The target is an ArsR family transcriptional regulator from Streptomyces.

Target sequence: MTDHDDITPDTDPSPPTGPEGFSDAEAAFISEMGSLMERWGLPQATGRLFGYLLLRNKPVDLDTMTRELGQAKSGLSVAARQLEAWTLVRRSTRPGSRRIDYEAVGDLQHLLLVNNVHMRKFTETLSSGIPVARGEARDRLASLADLFSGYVEQTEALVADWETRRAAS

Starting binder: GFSAAVQLDIELNAAMLALYLEIRELLKDDPSDAAKAFLRKLQRTLEDILEDSKRKFGGGDDDESRRANRVYEEYLRIARA

This is the structural model for those sequences.
């Protein structure tokens, strides 16, 4: 009994270096997201911020991130802009506030579609050439256009089906 | 290397560039104005995509963005040659 009181002497007020107020499972998730991003060649801090924003699931300003994650404000600002550039996080402002909030995007399925805008543009242009080509050249062009059109259509259908199921629940 | 998102985008643009070059070769002997117009449209479409990718992934001041920018600029140069 007494070493319990001693171990928490003074209710040591120093917050841990990790997320304060998160359970062990939540802290592990944030750490694992950091490791995951690192395996993809991204900074660990960026992955940690993304995991944190997923858990908070609401807009969070930079000062709050700094306090709750225990990471430097400048590093979190860079990480937030990286996540925004990759469309994993969106930035917003509240009326009457100069604070910038960040939030994990609720429709992360758009990551599957990030490249589809370009693929759709390219594929539509490919298809416009089919009537122009002749013989084996036309057959090859048609095959390529069909392949990429199928990819674009199937990925868009996948996301649409997923969104329909989510909306029904 | 590159981050997963940047690497994927670079590889996709490389594939579209390679396809453009293949199609240009496929139609090189077609004298029709329609074939020439199609190739110009396809080249322009690829260039627009590369410029968009460059703005999205190559616009920052960090090392990865600068390296990505150089890749997209090289792809643009190849498409225009």
């Amino acid at each position: 009994m007494t070493d319990h009181d001693d171990i928490t002497p003074d209710t040591d007020p120093s917050p841990p270096t990790g997320p304060e107020g998160f359970s062990d499972a939540e802290a592990a998730f944030i750490s694992e997201m950091g490791s995951l991003m690192e395996r993809w060649g991204l900074p660990q801090a960026t992955g940690r911020l993304f995991g944190y924003l997923l858990l908070r699931n609401k807009p969070v300003d930079l000062d709050t991130m700094t306090r709750e994650l225990g990471q430097a404000k400048s590093g979190l600002s860079v990480a937030a802009r990286q996540l925004e550039a990759w469309t994993l996080v969106r930035r917003s402002t509240r009326p009457g506030s100069r604070r910038i909030d960040y939030e994990a995007v609720g429709d992360l399925q758009h990551l599957l579609l990030v490249n589809n805008v370009h693929m759709r543009k390219f594929t539509e242009t490919l298809s416009s050439g089919i009537p122009v080509a002749r013989g084996e050249a036309r057959d090859r062009l048609a095959s390529l256009a069909d392949l990429f059109s199928g990819y674009v259509e199937q990925t868009e259908a996948l996301v649409a089906d997923w969104e329909t199921r989510r909306a029904a629940s | 290397g590159f981050s997963a998102a940047v690497q994927l985008d670079i590889e996709l643009n490389a594939a579209m560039l390679a396809l453009y070059l293949e199609i240009r070769e496929l139609l090189k002997d077609d004298p029709s104005d329609a074939a020439k117009a199609f190739l110009r449209k396809l080249q322009r479409t690829l260039e627009d995509i590369l410029e968009d990718s460059k703005r999205k992934f190559g616009g920052g001041d960090d090392d990865e963005s600068r390296r990505a920018n150089r890749v997209y600029e090289e792809y643009l140069r190849i498409a225009r040659a």

Every structure here, like every gain, loss or tie, is estimated by computation rather than measured.

The first round applies F2L+F38D to the starting binder, and predicted binding is reduced. F38, on the binder's second helix, lies against target T125, L126, S128, G129 and L141, whereas F2 sits in a loop without lasting contact. The variant cannot be placed reliably. Burying a charge in that largely nonpolar patch is the likely problem, although F2L may contribute.

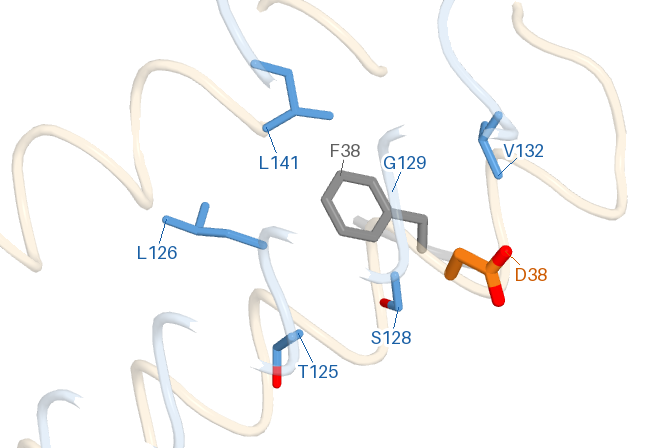
F38D laid onto the earlier pose near target T125, L126 and L141, with the old side chain gray, the new one orange and target residues blue. Throughout, dashed lines are the polar contacts of just the one model drawn; the text goes by what most predictions agree on, which may be fewer bonds.

With L8E+E64D, predicted binding is essentially unchanged. Position 8, on the binder's first helix, only grazes target N115 as either leucine or glutamate, and position 64, on the third helix, stays out of the interface. Binder A5 picks up a contact with target W40, but the start remains the working design.

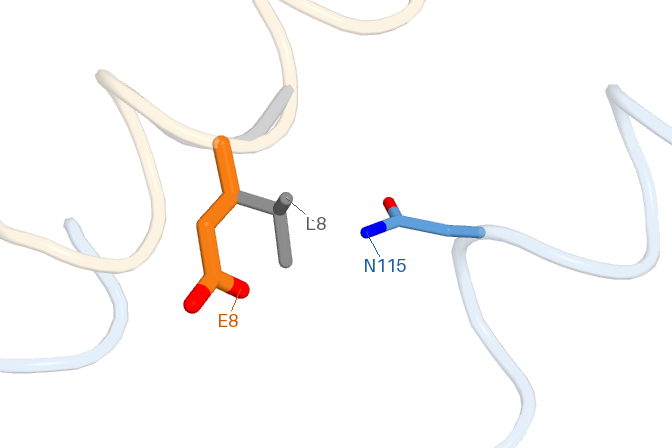
L8E beside target N115, with the old binder superimposed on the new pose.

L8F+F38M scores below the working design. It enlarges a marginal residue near target N115 while removing the binder ring that meets target L126 and L141. With no dependable model of the new complex, this round alone cannot say which matters.

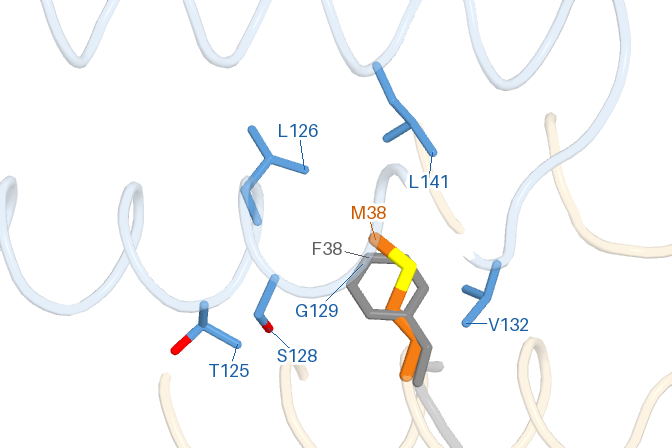
F38M among target T125, L126, G129, V132 and L141.

Next, D30F+K41L comes out behind in the prediction. Binder D30, in a loop, brushes target V132, and K41, on the second helix, rests against target T125. Both substitutions trade charge for hydrophobic surface, which may suit these positions poorly, but the new contacts are uncertain.

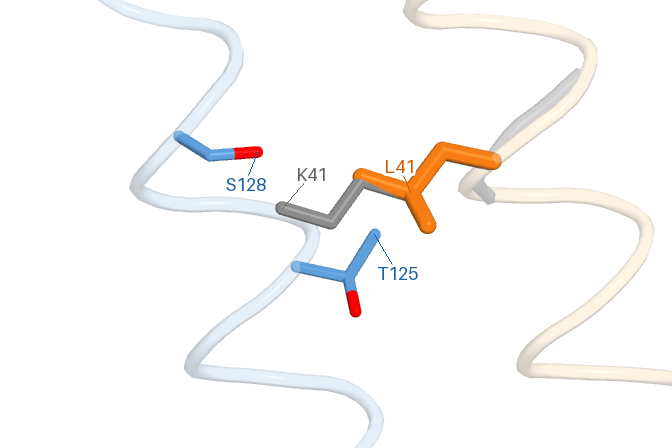
K41L near target T125 and S128, laid onto the earlier pose.

F38M on its own is predicted to weaken binding. The binder no longer has a well-defined placement, so this substitution is harmful even without L8F. Methionine is hydrophobic, but its flexible chain probably cannot match a flat, rigid ring across the target surface around G129.

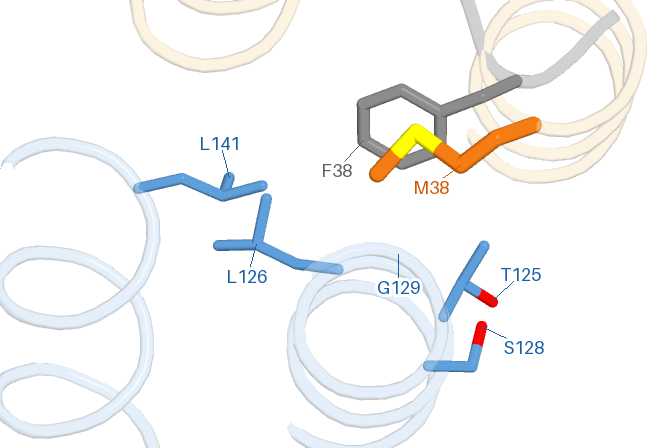
F38M with target T125, L126, S128, G129 and L141.

L12F scores about level with the working design and is not kept. On the binder's first helix, leucine touches target N115, and phenylalanine reaches M119 as well. There appears to be room for a larger side chain, but the added contact brings no clear benefit.

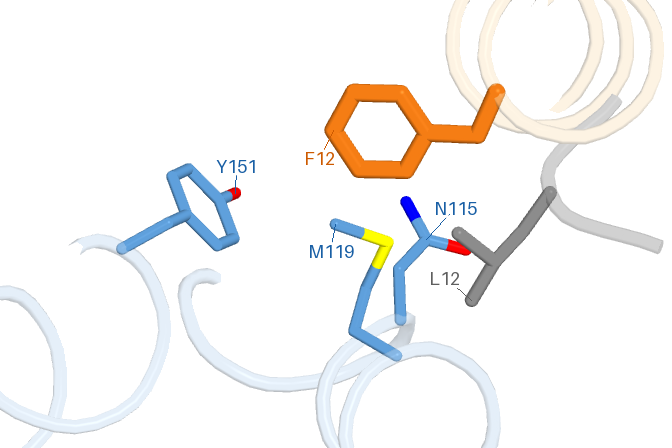
L12F beside target N115, M119 and Y151.

With L27K, predicted affinity decreases. L27, at the end of the binder's first helix, sits against target A133. The lysine variant has no trustworthy pose, but a charged group is plausibly a poor partner for that small nonpolar residue.

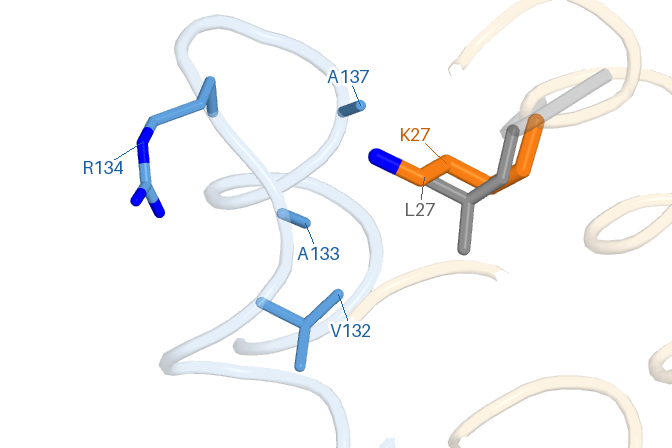
L27K laid onto the earlier pose near target V132, A133, R134 and A137.

S3V+S53H leaves predicted affinity about where it was. Binder position 3, in a loop, holds no stable contact either way. On the second helix, S53 only skims target H118, whereas histidine leans on it and hydrogen bonds to both H118 and N115. The binder also shifts, bringing its T45 against target F122 and taking its L12 off target N115. Gains and losses may cancel, and the start is retained.

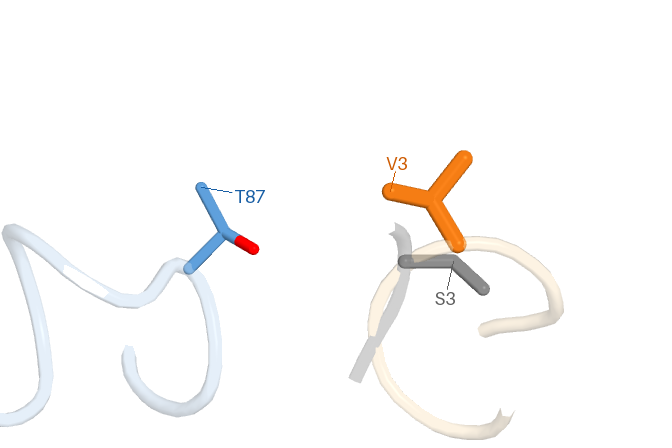
S3V near target T87, with the old binder superimposed on the new pose.

A4P is predicted to strengthen binding and enters the working design. Neither residue makes a persistent target contact in this comparison, so contacts do not explain the gain. Position 4 lies at the beginning of the binder's first helix, where proline is often well tolerated and might steady the backbone.

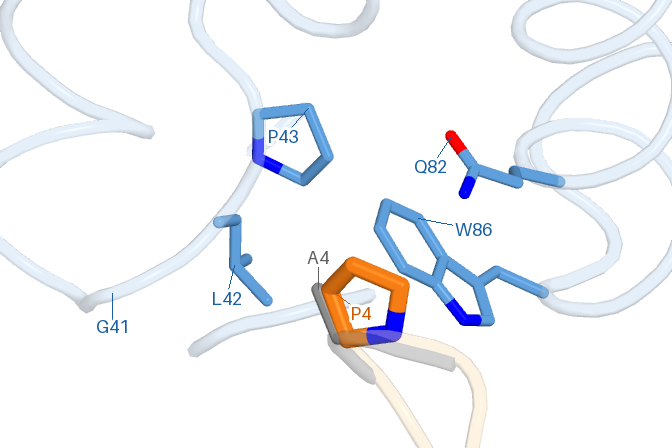
A4P near target P43, Q82 and W86, with the old binder superimposed on the new pose.

Added to that design, L26K+K41Y scores far below it. Binder L26, on the first helix, nestles against target E136, A137 and R140, while binder K41 meets target T125. Lysine at 26 could sacrifice nonpolar packing and bring a positive charge near target R140. However, the variant's pose is unresolved, and both pairs that replace K41 have fallen behind, so either substitution could be responsible.

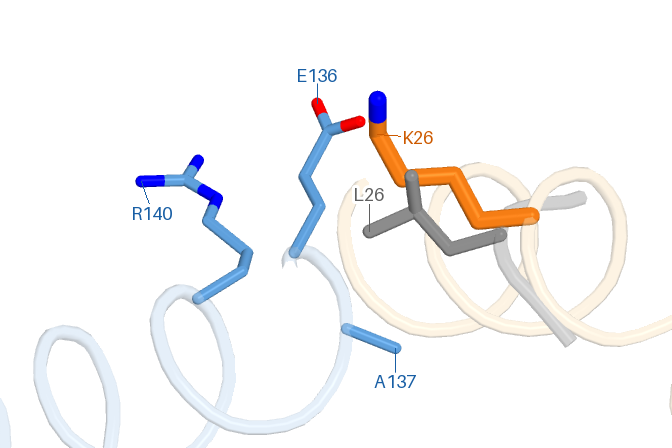
L26K laid onto the earlier pose beside target E136, A137 and R140.

L19A+F38Y comes out far ahead in the prediction, and both substitutions are carried forward. On the binder's first helix, alanine at 19 still touches target F122, L144 and F148, as leucine did. Nearby, binder L12 gains target M119 and Y151, and binder A15 gains target F148, suggesting that the smaller side chain lets the helix settle closer.

Tyrosine at 38 preserves most of the ring's packing and adds hydrogen bonds to the backbone of target T125 and L126, while binder A34 loses touch with target V132. This round alone cannot divide the credit.

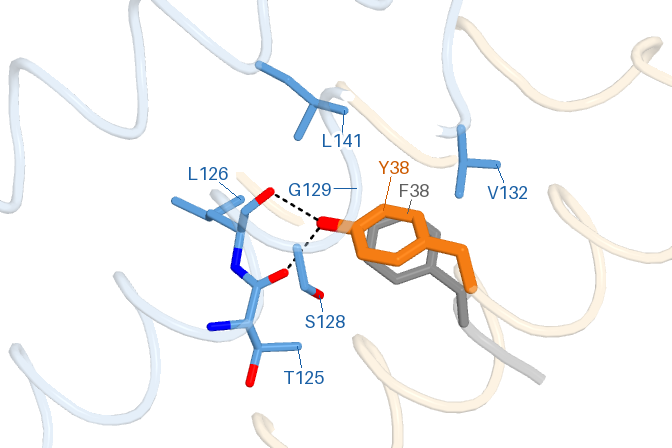
F38Y among target T125, L126, S128, G129 and L141.

With Y38F+D52N, predicted binding is improved, and this becomes the working design. The restored phenylalanine gives up the backbone hydrogen bonds but lies against target L126, S128, G129 and L141. Farther along the second helix, N52 stays against target H118 without the hydrogen bond that aspartate made. Binder L8 now meets target V114, and binder A34 regains target V132. Neither substitution is isolated, but the lost hydrogen bonds appear dispensable, and the earlier gain survives without tyrosine.

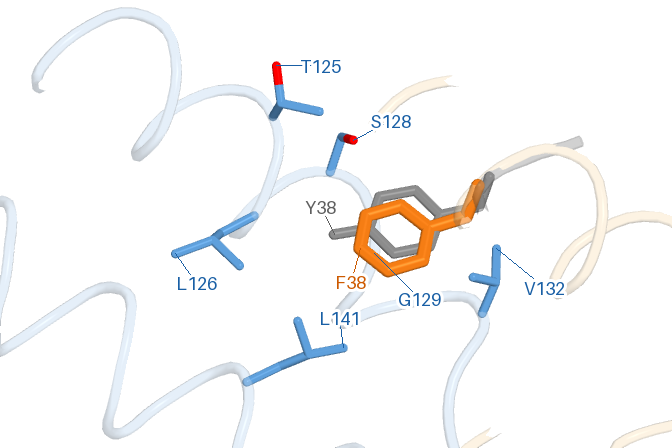
Y38F with target T125, L126, G129, V132 and L141.

Predicted affinity decreases sharply with L42I+I49L. Both positions, on the binder's second helix, keep their target partners: F122, T125 and L126 for 42, and H118 and F122 for 49. The losses appear on the first helix, where P4 leaves target L88, L8 leaves target V114, and D9 loses its hydrogen bond to target N115. Leucine and isoleucine differ only in branching, so a change of shape around target F122 may alter how the whole binder sits.

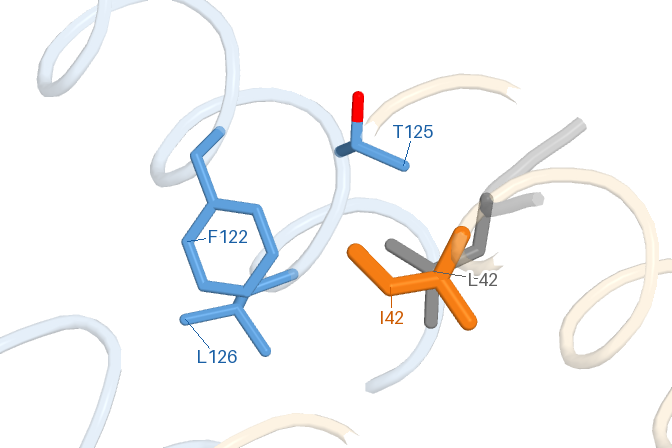
L42I against target F122, T125 and L126.

A19L scores far below the working design. Alanine fits against target F122, L144 and F148, whereas restoring leucine leaves no convincing bound arrangement. This single substitution supports the inference that leucine crowds the site and that L19A supplied much of the earlier gain.

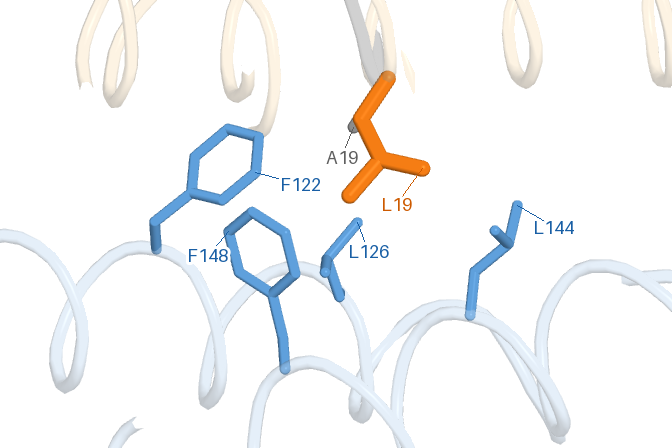
A19L among target F122, L126, L144 and F148.

With A35I, predicted binding is greatly reduced. A35, on the binder's second helix, makes only glancing contact with target V132, and the variant's placement is uncertain. A bulky, β-branched residue may crowd the target or disturb the binder's own helices, so light contact need not mean spare room.

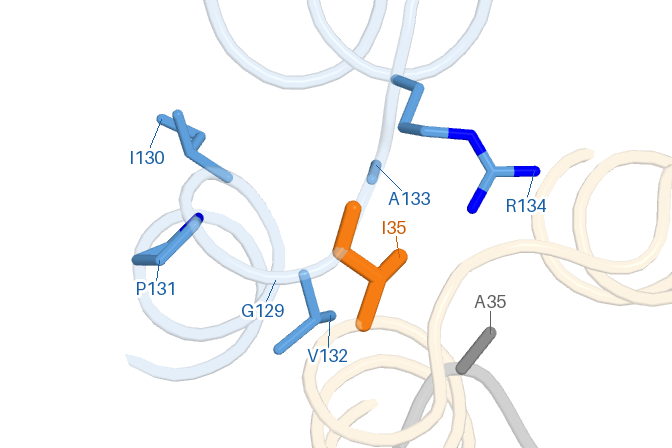
A35I laid onto the earlier pose near target P131, V132 and A133.

The best design overall is the start with A4P+L19A+D52N, which comes out far ahead of the original in the prediction and has a confidently modelled interface.

Final binder: GFSPAVQLDIELNAAMLAAYLEIRELLKDDPSDAAKAFLRKLQRTLEDILENSKRKFGGGDDDESRRANRVYEEYLRIARA

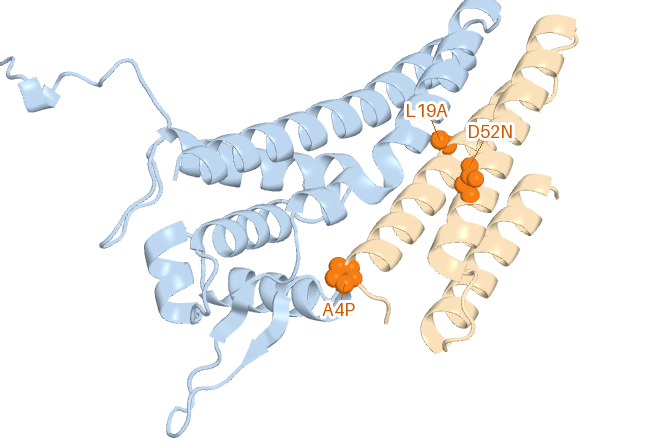
The final complex, with the target pale blue, the binder pale orange and the side chains changed by A4P+L19A+D52N as orange spheres.

The predictions favor a binder that lays two helices across the target's hydrophobic surface around F122, L126, L141, L144 and F148. On the first helix, L12, M16, I23, L26 and L27 supply nonpolar packing, with a small alanine at 19 and proline at 4. On the second, they favor an aromatic ring at 38, alanine at 35, and the pairing of L42 and I49 against target F122. Polar contacts accompany this core: binder D9 hydrogen bonds to target N115, binder T45 to target T125, and binder E22 forms a salt bridge with target R140. Binder N52 rests on target H118, though its separate contribution is unknown.

The predictions argue against added bulk at binder positions 19 and 35, loss of the ring at 38, and lysine at 27. They also disfavor L42I+I49L, L26K+K41Y and D30F+K41L, each tested only as a pair. Against this target, a close fit of side-chain size and shape appears to matter more than extra hydrogen bonds.